Replacements in a nanobody against dynein light chain roadblock

The target is dynein light chain roadblock from Caenorhabditis.

Target sequence: MSDFEETIRRLQSEKGVVGIIVVDSAGRVIHSTIDSDATQSHTAFLQQLCEKTKTSIRELDSSNDLTFLRLRTKKNEIMIAPDKDHVIMVIKDLS

Starting nanobody, numbered sequentially along the chain: DVQLVESGGGLVQPGGSLRLSCAASESIFGFHLLAWYRQGPGEQRELVAVILLEELTDYADSVKGRFTISRDNAKNMVYLLMSNLRPEDTAVYYCNRPSSGPWGQGTQVTVSS

The two are predicted to dock like this:
């Protein structure tokens, strides 16, 4: 088991963490701590949101780049972080 | 691509404190998963502390409550604050991105009475 996979597993055990999803530059799921249906739905919608947000930031300032997107909803918090060759998504409850 | 250089090690007595520093060659603002590792004499390198998104942290059981990982993106620095040090904390400490290579030179921490 790689250091990356072990690190993600340990972080999944932290208080409030519902799920951690990692996708590669092609949008393929490399790692997920939640079931496959939830993984597919979150990945499909959140990647689109991330790409649209990147475009919006560049429209505001072409020399800028999105590095972190935090969404707070009635039920949870969703964090989306582009990380060079990957996108890391964390779903965290509000408790 | 990013180079991480460790410093701040030294000789301390049991119960003492040290703050290790990790300087990055470029901005770490877009690097969201960062960690400290250590390798004791004749031992395998082990994960000591990890930070994800400046918010989620985890620690090896042997250091929980004594060590704190943090980062300062403006200074391109990652820190490990070590307190109540014990002889078994003696090791070379490394800063890296999990599953990234290559490793730096590390910084030696020696806890001895």
């Amino acid at each position: 088991m790689s250091d990356f996979e072990e690190t993600i597993r340990r972080l999944q055990s932290e208080k409030g963490v519902v799920g951690i999803i990692v996708v590669d530059s092609a949008g393929r799921v490399i790692h997920s701590t939640i079931d496959s249906d939830a993984t597919q739905s979150h990945t499909a919608f959140l990647q689109q949101l991330c790409e649209k947000t990147k475009t919006s930031i560049r429209e505001l300032d072409s020399s800028n780049d999105l590095t972190f997107l935090r969404l707070r909803t009635k039920k949870n918090e969703i964090m989306i972080a582009p990380d060079k060759d990957h996108v890391i998504m964390v779903i965290k409850d509000l408790s | 691509d990013v180079q991480l250089v460790e410093s701040g090690g030294g000789l301390v007595q049991p119960g003492g404190s040290l703050r290790l520093s990790c300087a990055a060659s470029e901005s770490i603002f877009g690097f969201h998963l960062l960690a400290w590792y250590r390798q004791g004499p004749g031992e395998q390198r082990e994960l000591v502390a990890v930070i994800l998104l400046e918010e989620l942290t985890d620690y090896a059981d042997s250091v929980k409550g004594r060590f704190t990982i943090s980062r300062d993106n403006a200074k391109n620095m990652v820190y490990l604050l070590m307190s109540n040090l014990r002889p078994e904390d003696t090791a070379v400490y490394y800063c890296n991105r999990p599953s990234s290579g290559p490793w730096g030179q590390g910084t030696q921490v020696t806890v001895s009475s």

All structures and statements about binding here come from computation, with no experimental measurement behind them.

The first variant has glutamate in place of Leu33 in CDR1, and asparagine in place of both Arg97 and Ser99 in CDR3. Compared with the starting design, it is predicted to reduce affinity sharply. Leu33 originally rests against the target's helical Phe4 and Thr7, Ser99 touches the same Phe4, and Arg97 forms a salt bridge with target Asp83. The variant has no reliable bound structure. A charge against a hydrophobic surface and the missing salt bridge are both plausible causes.

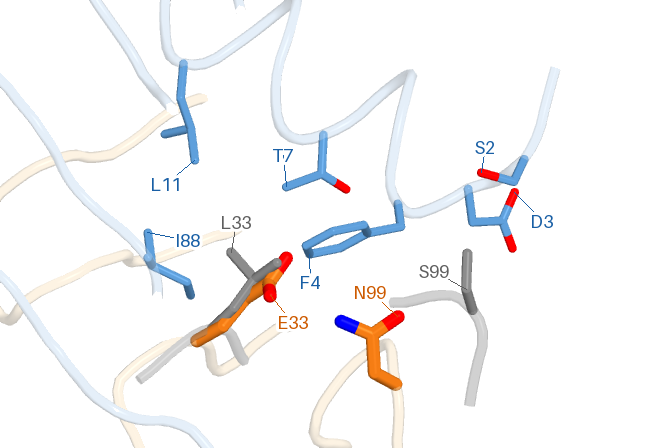
Glutamate at 33 and asparagine at 99 near target Phe4 and Thr7, with old side chains gray, new ones orange and target residues blue. Each close-up shows one of several predicted models, with close polar atoms joined by dashes; only those that persist from model to model count as bonds in the text.

Alanine in place of Phe29 in CDR1, with isoleucine in place of Leu52 in CDR2, yields a binder modelled to grip far less firmly. Phe29 only brushes target Thr67, whereas Leu52 sits against target Leu11 and Ile88. No dependable complex emerges. Isoleucine branches closer to the backbone and may fit that spot poorly, but the pair does not isolate it.

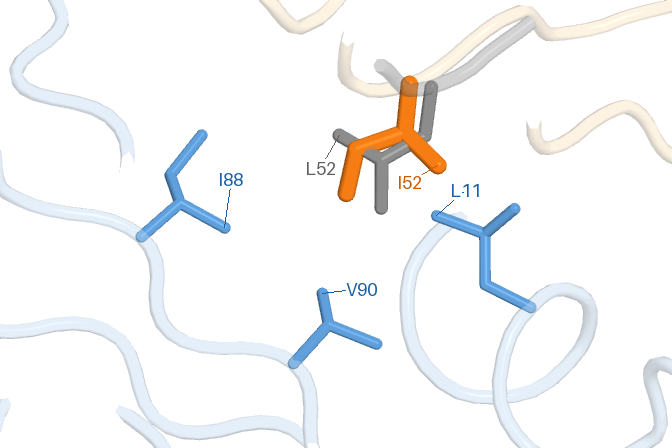
Isoleucine at 52 near target Leu11, Ile88 and Val90.

Introduced together into CDR2, phenylalanine in place of Leu53, serine in place of Leu56 and proline in place of Tyr59 are predicted to be neutral for binding. Phe53 keeps the leucine's contacts with target Phe68, Met79 and Val90 and adds Ala81. Ser56 gives up target Val17, and Pro59, which has no amide hydrogen, loses the backbone hydrogen bond to target Arg10. Gains and losses may cancel, and the starting design stays.

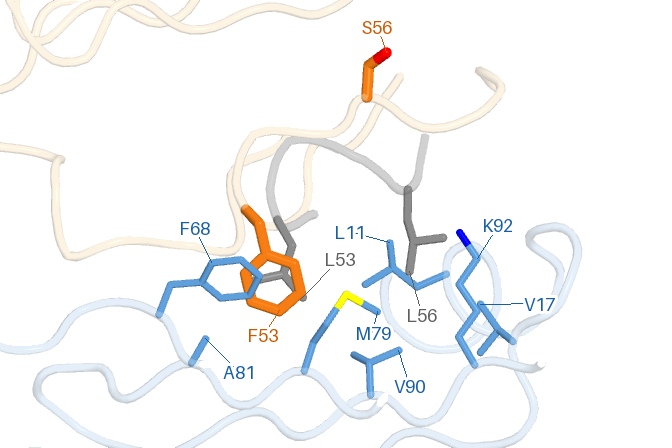
Phenylalanine at 53 and serine at 56 near target Val17, Phe68, Met79 and Val90.

Proline in place of Leu53, on its own, is predicted to lower affinity greatly. The leucine covers target Phe68, Met79 and Val90, while the proline variant finds no convincing placement. Its short ring probably cannot reach across this hydrophobic patch, and may also distort CDR2.

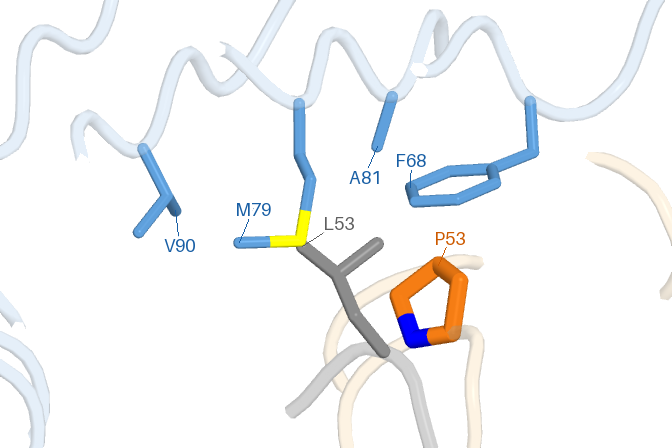
Proline at 53 near target Phe68, Met79 and Val90.

Methionine in place of Leu53 yields a binder expected to grip more firmly. It retains target Phe68, Met79 and Val90 and also reaches Ala81 and Ile88, both on strands. A long, flexible, nonpolar side chain seems to follow this surface more closely than leucine can. This becomes the best design so far.

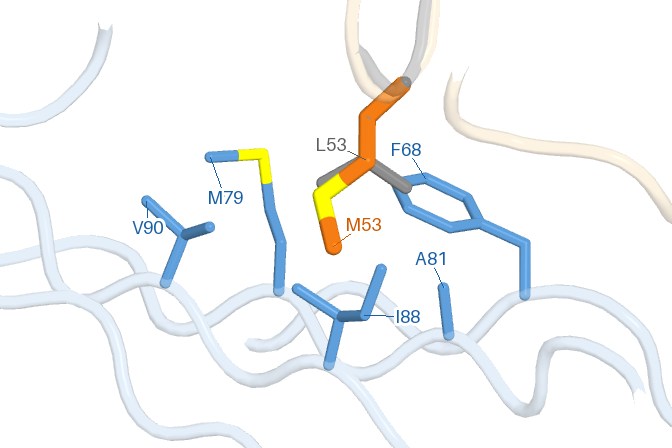
Methionine at 53 among target Phe68, Met79, Ala81, Ile88 and Val90.

Introduced into this binder, threonine in place of Phe29 is a neutral change for predicted binding. The phenylalanine now lies against Thr67 in a target loop, and threonine only grazes it, so that contact appears to contribute little. The replacement is not kept.

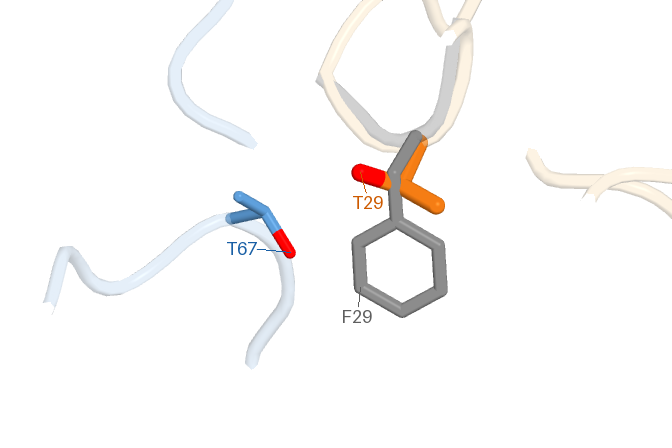
Threonine at 29 near target Thr67.

Alanine in place of Phe29, leucine in place of Phe31 in CDR1 and leucine in place of Pro98 in CDR3 are together predicted to enhance affinity. Ala29 still meets target Thr67, and position 31 remains barely in contact with target Asp83. Leu98 extends the proline's contact with target Thr7 to Phe4, and framework Asp61 gains a salt bridge to target Arg10. The added hydrophobic cover may help, though no replacement can be credited alone. All three are carried forward. Since Ala29 is tolerated here, Ile52 looks the likelier cause of the earlier loss.

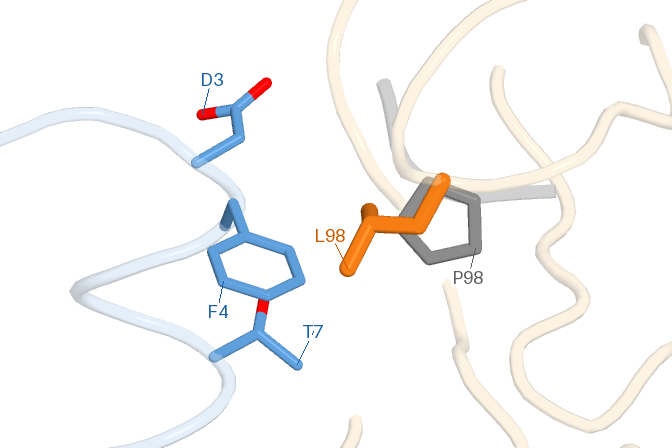
Leucine at 98 near target Asp3, Phe4 and Thr7.

Aspartate in place of Tyr59, with histidine in place of Arg97, yields a binder computed to hold the target more tightly than the best design so far. At this stage Arg97 sits near the like charge of target Lys84. His97 lies against Lys84 and hydrogen bonds to target Asp83, and the binder's Glu26 gains a salt bridge to Lys84. Relief of repulsion by the largely uncharged histidine could explain the gain, although it is not tested alone. Asp59 loses the backbone hydrogen bond to target Arg10, and Leu98 leaves target Phe4 and Thr7. Both replacements are kept.

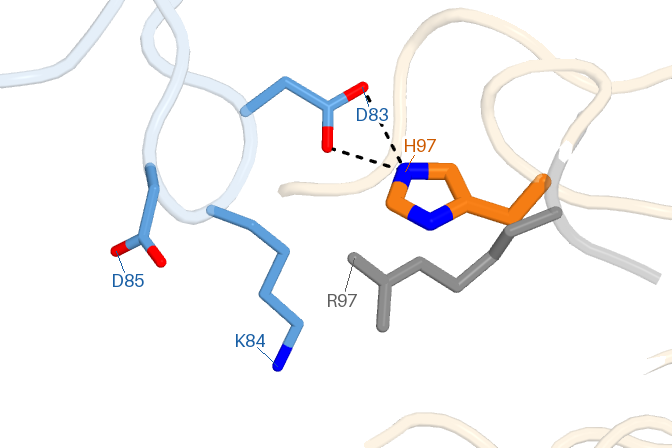
Histidine at 97 near target Asp83 and Lys84.

Introduced into CDR1, glutamine in place of Glu26 and lysine in place of Leu33 are a predicted setback for binding. Gln26 loses the salt bridge to target Lys84. Lys33 still touches target Phe4, adds Ile88 and trades a backbone hydrogen bond to target Asp83 for a salt bridge. That new pairing may not repay the lost one and the cost of putting a charge among nonpolar residues. Neither replacement is kept.

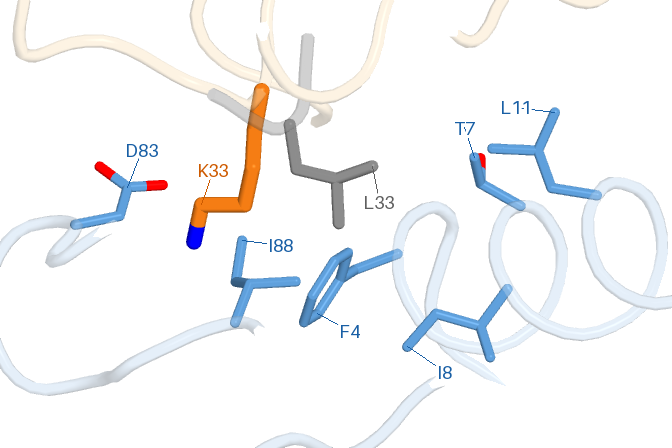
Lysine at 33 near target Phe4, Asp83 and Ile88.

Glutamine in place of Glu55 and alanine in place of Thr57, both in CDR2, are predicted to preserve affinity. Glu55 pairs with target Arg70 and touches Met79, but also lies near the negative target Glu77. Gln55 hydrogen bonds to Arg70 instead, perhaps balancing weaker attraction with less repulsion. Position 57 hardly reaches the target either way. The best design so far stands.

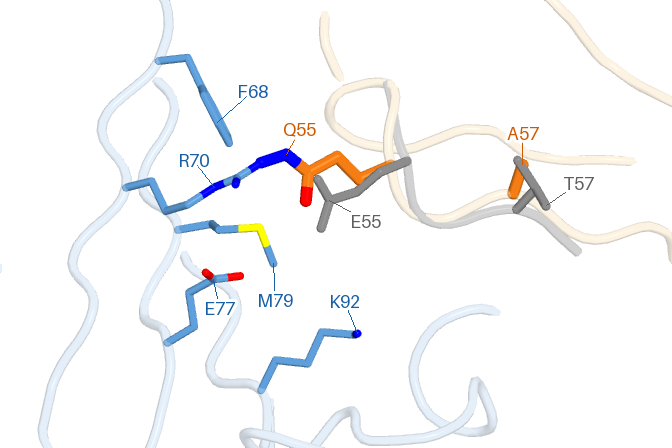
Glutamine at 55 and alanine at 57, with target Arg70, Glu77 and Met79.

Arginine in place of Glu55 yields a binder modelled to grip less firmly. The salt bridge with target Arg70 gives way to neighboring positive charges, and the contact with target Met79 goes. Taken with the glutamine variant, this suggests that the site accepts a negative or neutral polar partner but resists a positive one. Glu55 stays.

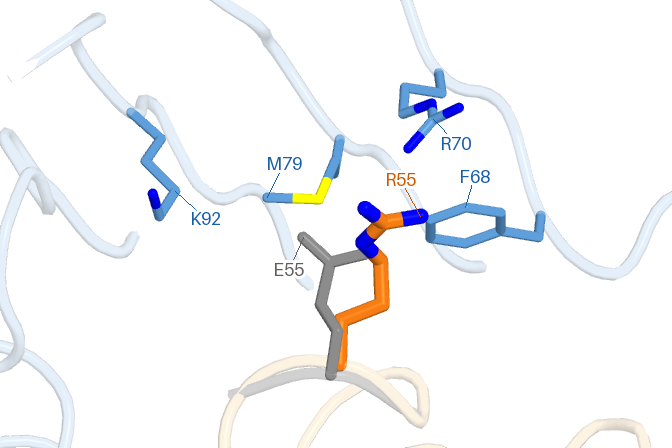
Arginine at 55 near target Arg70, Met79 and Lys92.

Introduced into CDR2, glycine in place of Asp58 is a predicted improvement for binding. The aspartate forms a salt bridge with target Arg10 but sits close to target Glu14. Glycine removes both interactions, while the binder's Leu56 gains contact with target Leu11 and Glu14, and framework Leu47 with target Glu6. Less repulsion and more room to settle against the helix may outweigh the salt bridge. This becomes the best design so far.

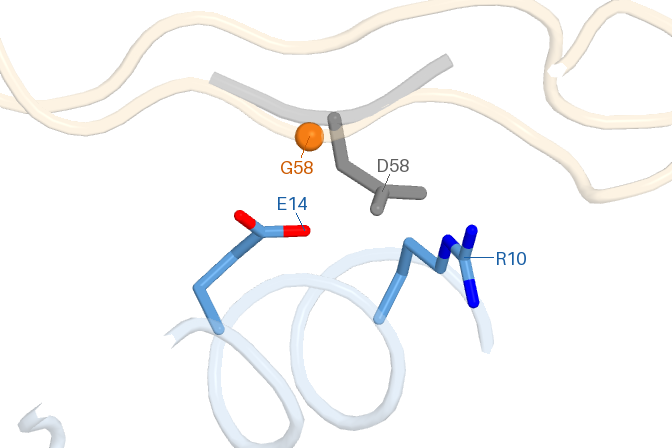
Glycine at 58 near target Arg10 and Glu14.

Tyrosine in place of Leu31, isoleucine in place of Met53 and glycine in place of Ser99 are together predicted to reduce affinity. Tyr31 touches target Lys84 as leucine does. Ile53, however, keeps only target Phe68 from the methionine's broad patch, and Gly99 loses a hydrogen bond to target Thr7. The binder's Glu26 also parts from Lys84. The shorter reach at 53 is a likely contributor, and the variant is set aside.

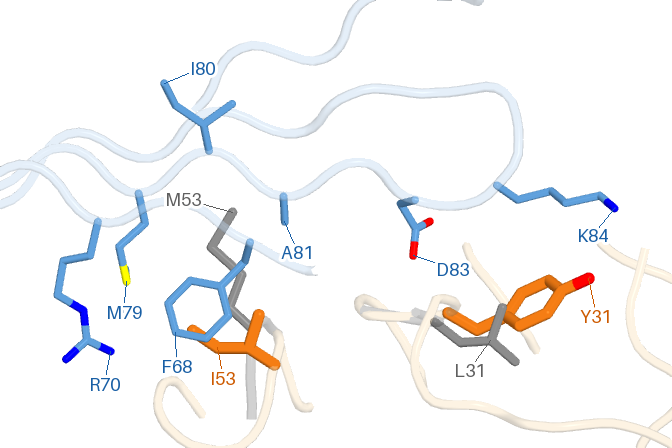
Isoleucine at 53 and tyrosine at 31, with target Phe68, Met79, Ala81 and Lys84.

Histidine in place of Ala29 yields a binder expected to grip about as firmly as before. It restores a fuller contact with target Thr67, which alanine by now only skims. As with threonine, the size of this side chain seems to matter little, and Ala29 remains.

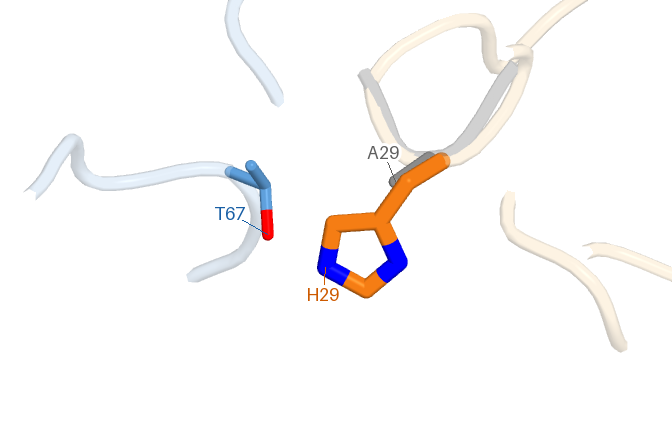
Histidine at 29 near target Thr67.

Introduced into CDR1, arginine in place of Gly30 and aspartate in place of His32 are a large setback for predicted binding. Gly30 makes only glancing contacts, and Arg30 adds a salt bridge to target Asp65. Asp32, though, loses the histidine's hydrogen bond to the backbone of target Thr67 and its contacts with target Phe68 and Ala81, and brings a negative charge beside target Asp83. That may dominate, though losing glycine's flexibility could also matter. Both are dropped.

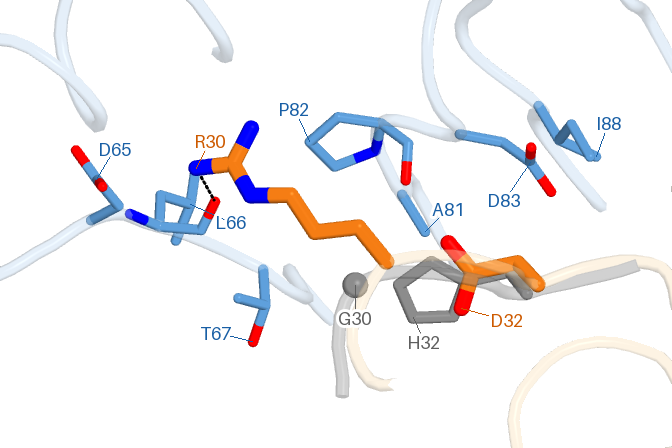
Aspartate at 32 and arginine at 30 near target Asp65, Thr67, Ala81 and Asp83.

Glycine in place of Ser99, this time alone, is predicted to leave affinity about the same. The serine's hydrogen bond to target Thr7 disappears, and its contacts with target Asp3 and Phe4 fade. These seem dispensable, which points to Ile53 or Tyr31 as the source of the loss when all three are combined. Ser99 is retained.

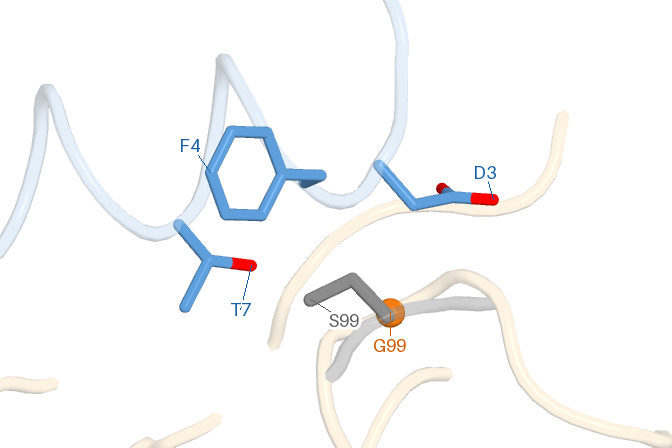
Glycine at 99 near target Asp3, Phe4 and Thr7.

Lysine in place of Gly30, with asparagine in place of Leu98, yields a binder computed to grip much less firmly. Lys30 gains no firm partner, and Asn98 loses the leucine's close contact with target Asp83. The binder's Glu26, Leu31 and His97 all let go of target Lys84. A positive charge near that lysine might unsettle the region, but the two replacements cannot be separated. Neither is kept.

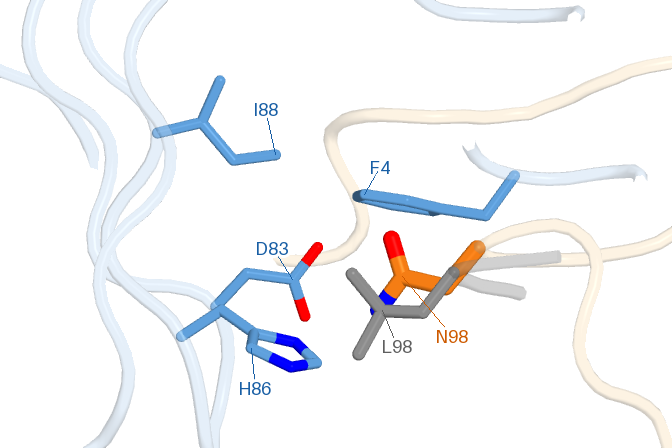
Asparagine at 98 near target Phe4, Asp83 and His86.

Introduced together, methionine in place of Leu33, asparagine in place of Val50 in CDR2 and glycine in place of Leu52 are a severe predicted setback. The original residues cover target Phe4, Thr7, Leu11 and Ile88, and without them no trustworthy complex is found. A polar group at 50 and a missing side chain at 52 would plausibly strip hydrophobic cover from target Leu11. The methionine's own effect is unknown, and the variant is discarded.

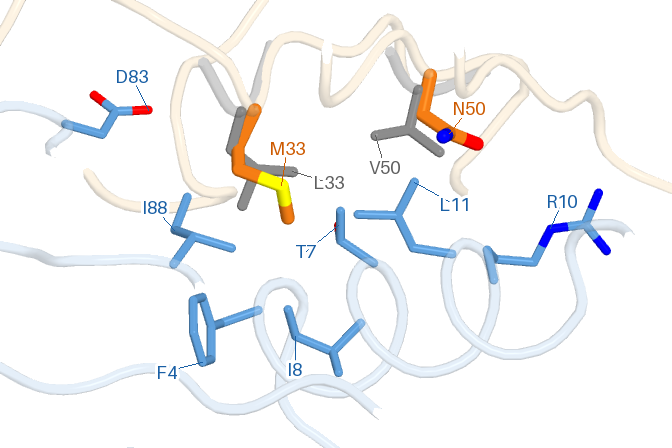
Methionine at 33 and asparagine at 50 near target Phe4, Thr7 and Leu11.

The best design overall carries Ala29, Leu31, Met53, Gly58, Asp59, His97 and Leu98. It is predicted to bind far better than the starting nanobody, with a confidently modelled interface.

Final sequence: DVQLVESGGGLVQPGGSLRLSCAASESIAGLHLLAWYRQGPGEQRELVAVILMEELTGDADSVKGRFTISRDNAKNMVYLLMSNLRPEDTAVYYCNHLSSGPWGQGTQVTVSS

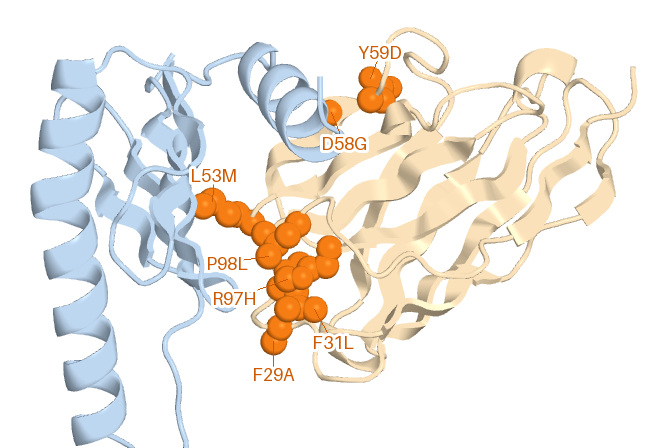
The final complex, with the target pale blue, the binder pale orange and side chains that differ from the start as orange spheres.

The predictions favor a hydrophobic center. Methionine is the best residue tried at binder position 53, spreading over target Phe68, Met79, Ile80, Ala81, Ile88 and Val90. Beside it, the binder's Leu33, Val50, Leu52 and Leu56 cover the target helix from Phe4 to Leu11 and the adjoining loop. Proline at 53 is strongly disfavored, and every variant altering 33, 50 or 52 fares worse, though always with other replacements present.

Around that center, the predictions favor matched polar partners: binder His32 against target Thr67 and Asp83, His97 and Glu26 by target Lys84, and glutamate or glutamine at 55 facing target Arg70. Glycine is preferred to aspartate at 58, near target Glu14, while positions 29 and 99 are forgiving. The models argue against arginine at 55 and, less certainly, aspartate at 32 or a positive residue at 30. Against this target, a new salt bridge does not by itself promise better predicted binding, and giving one up can pay when a like charge lies next door.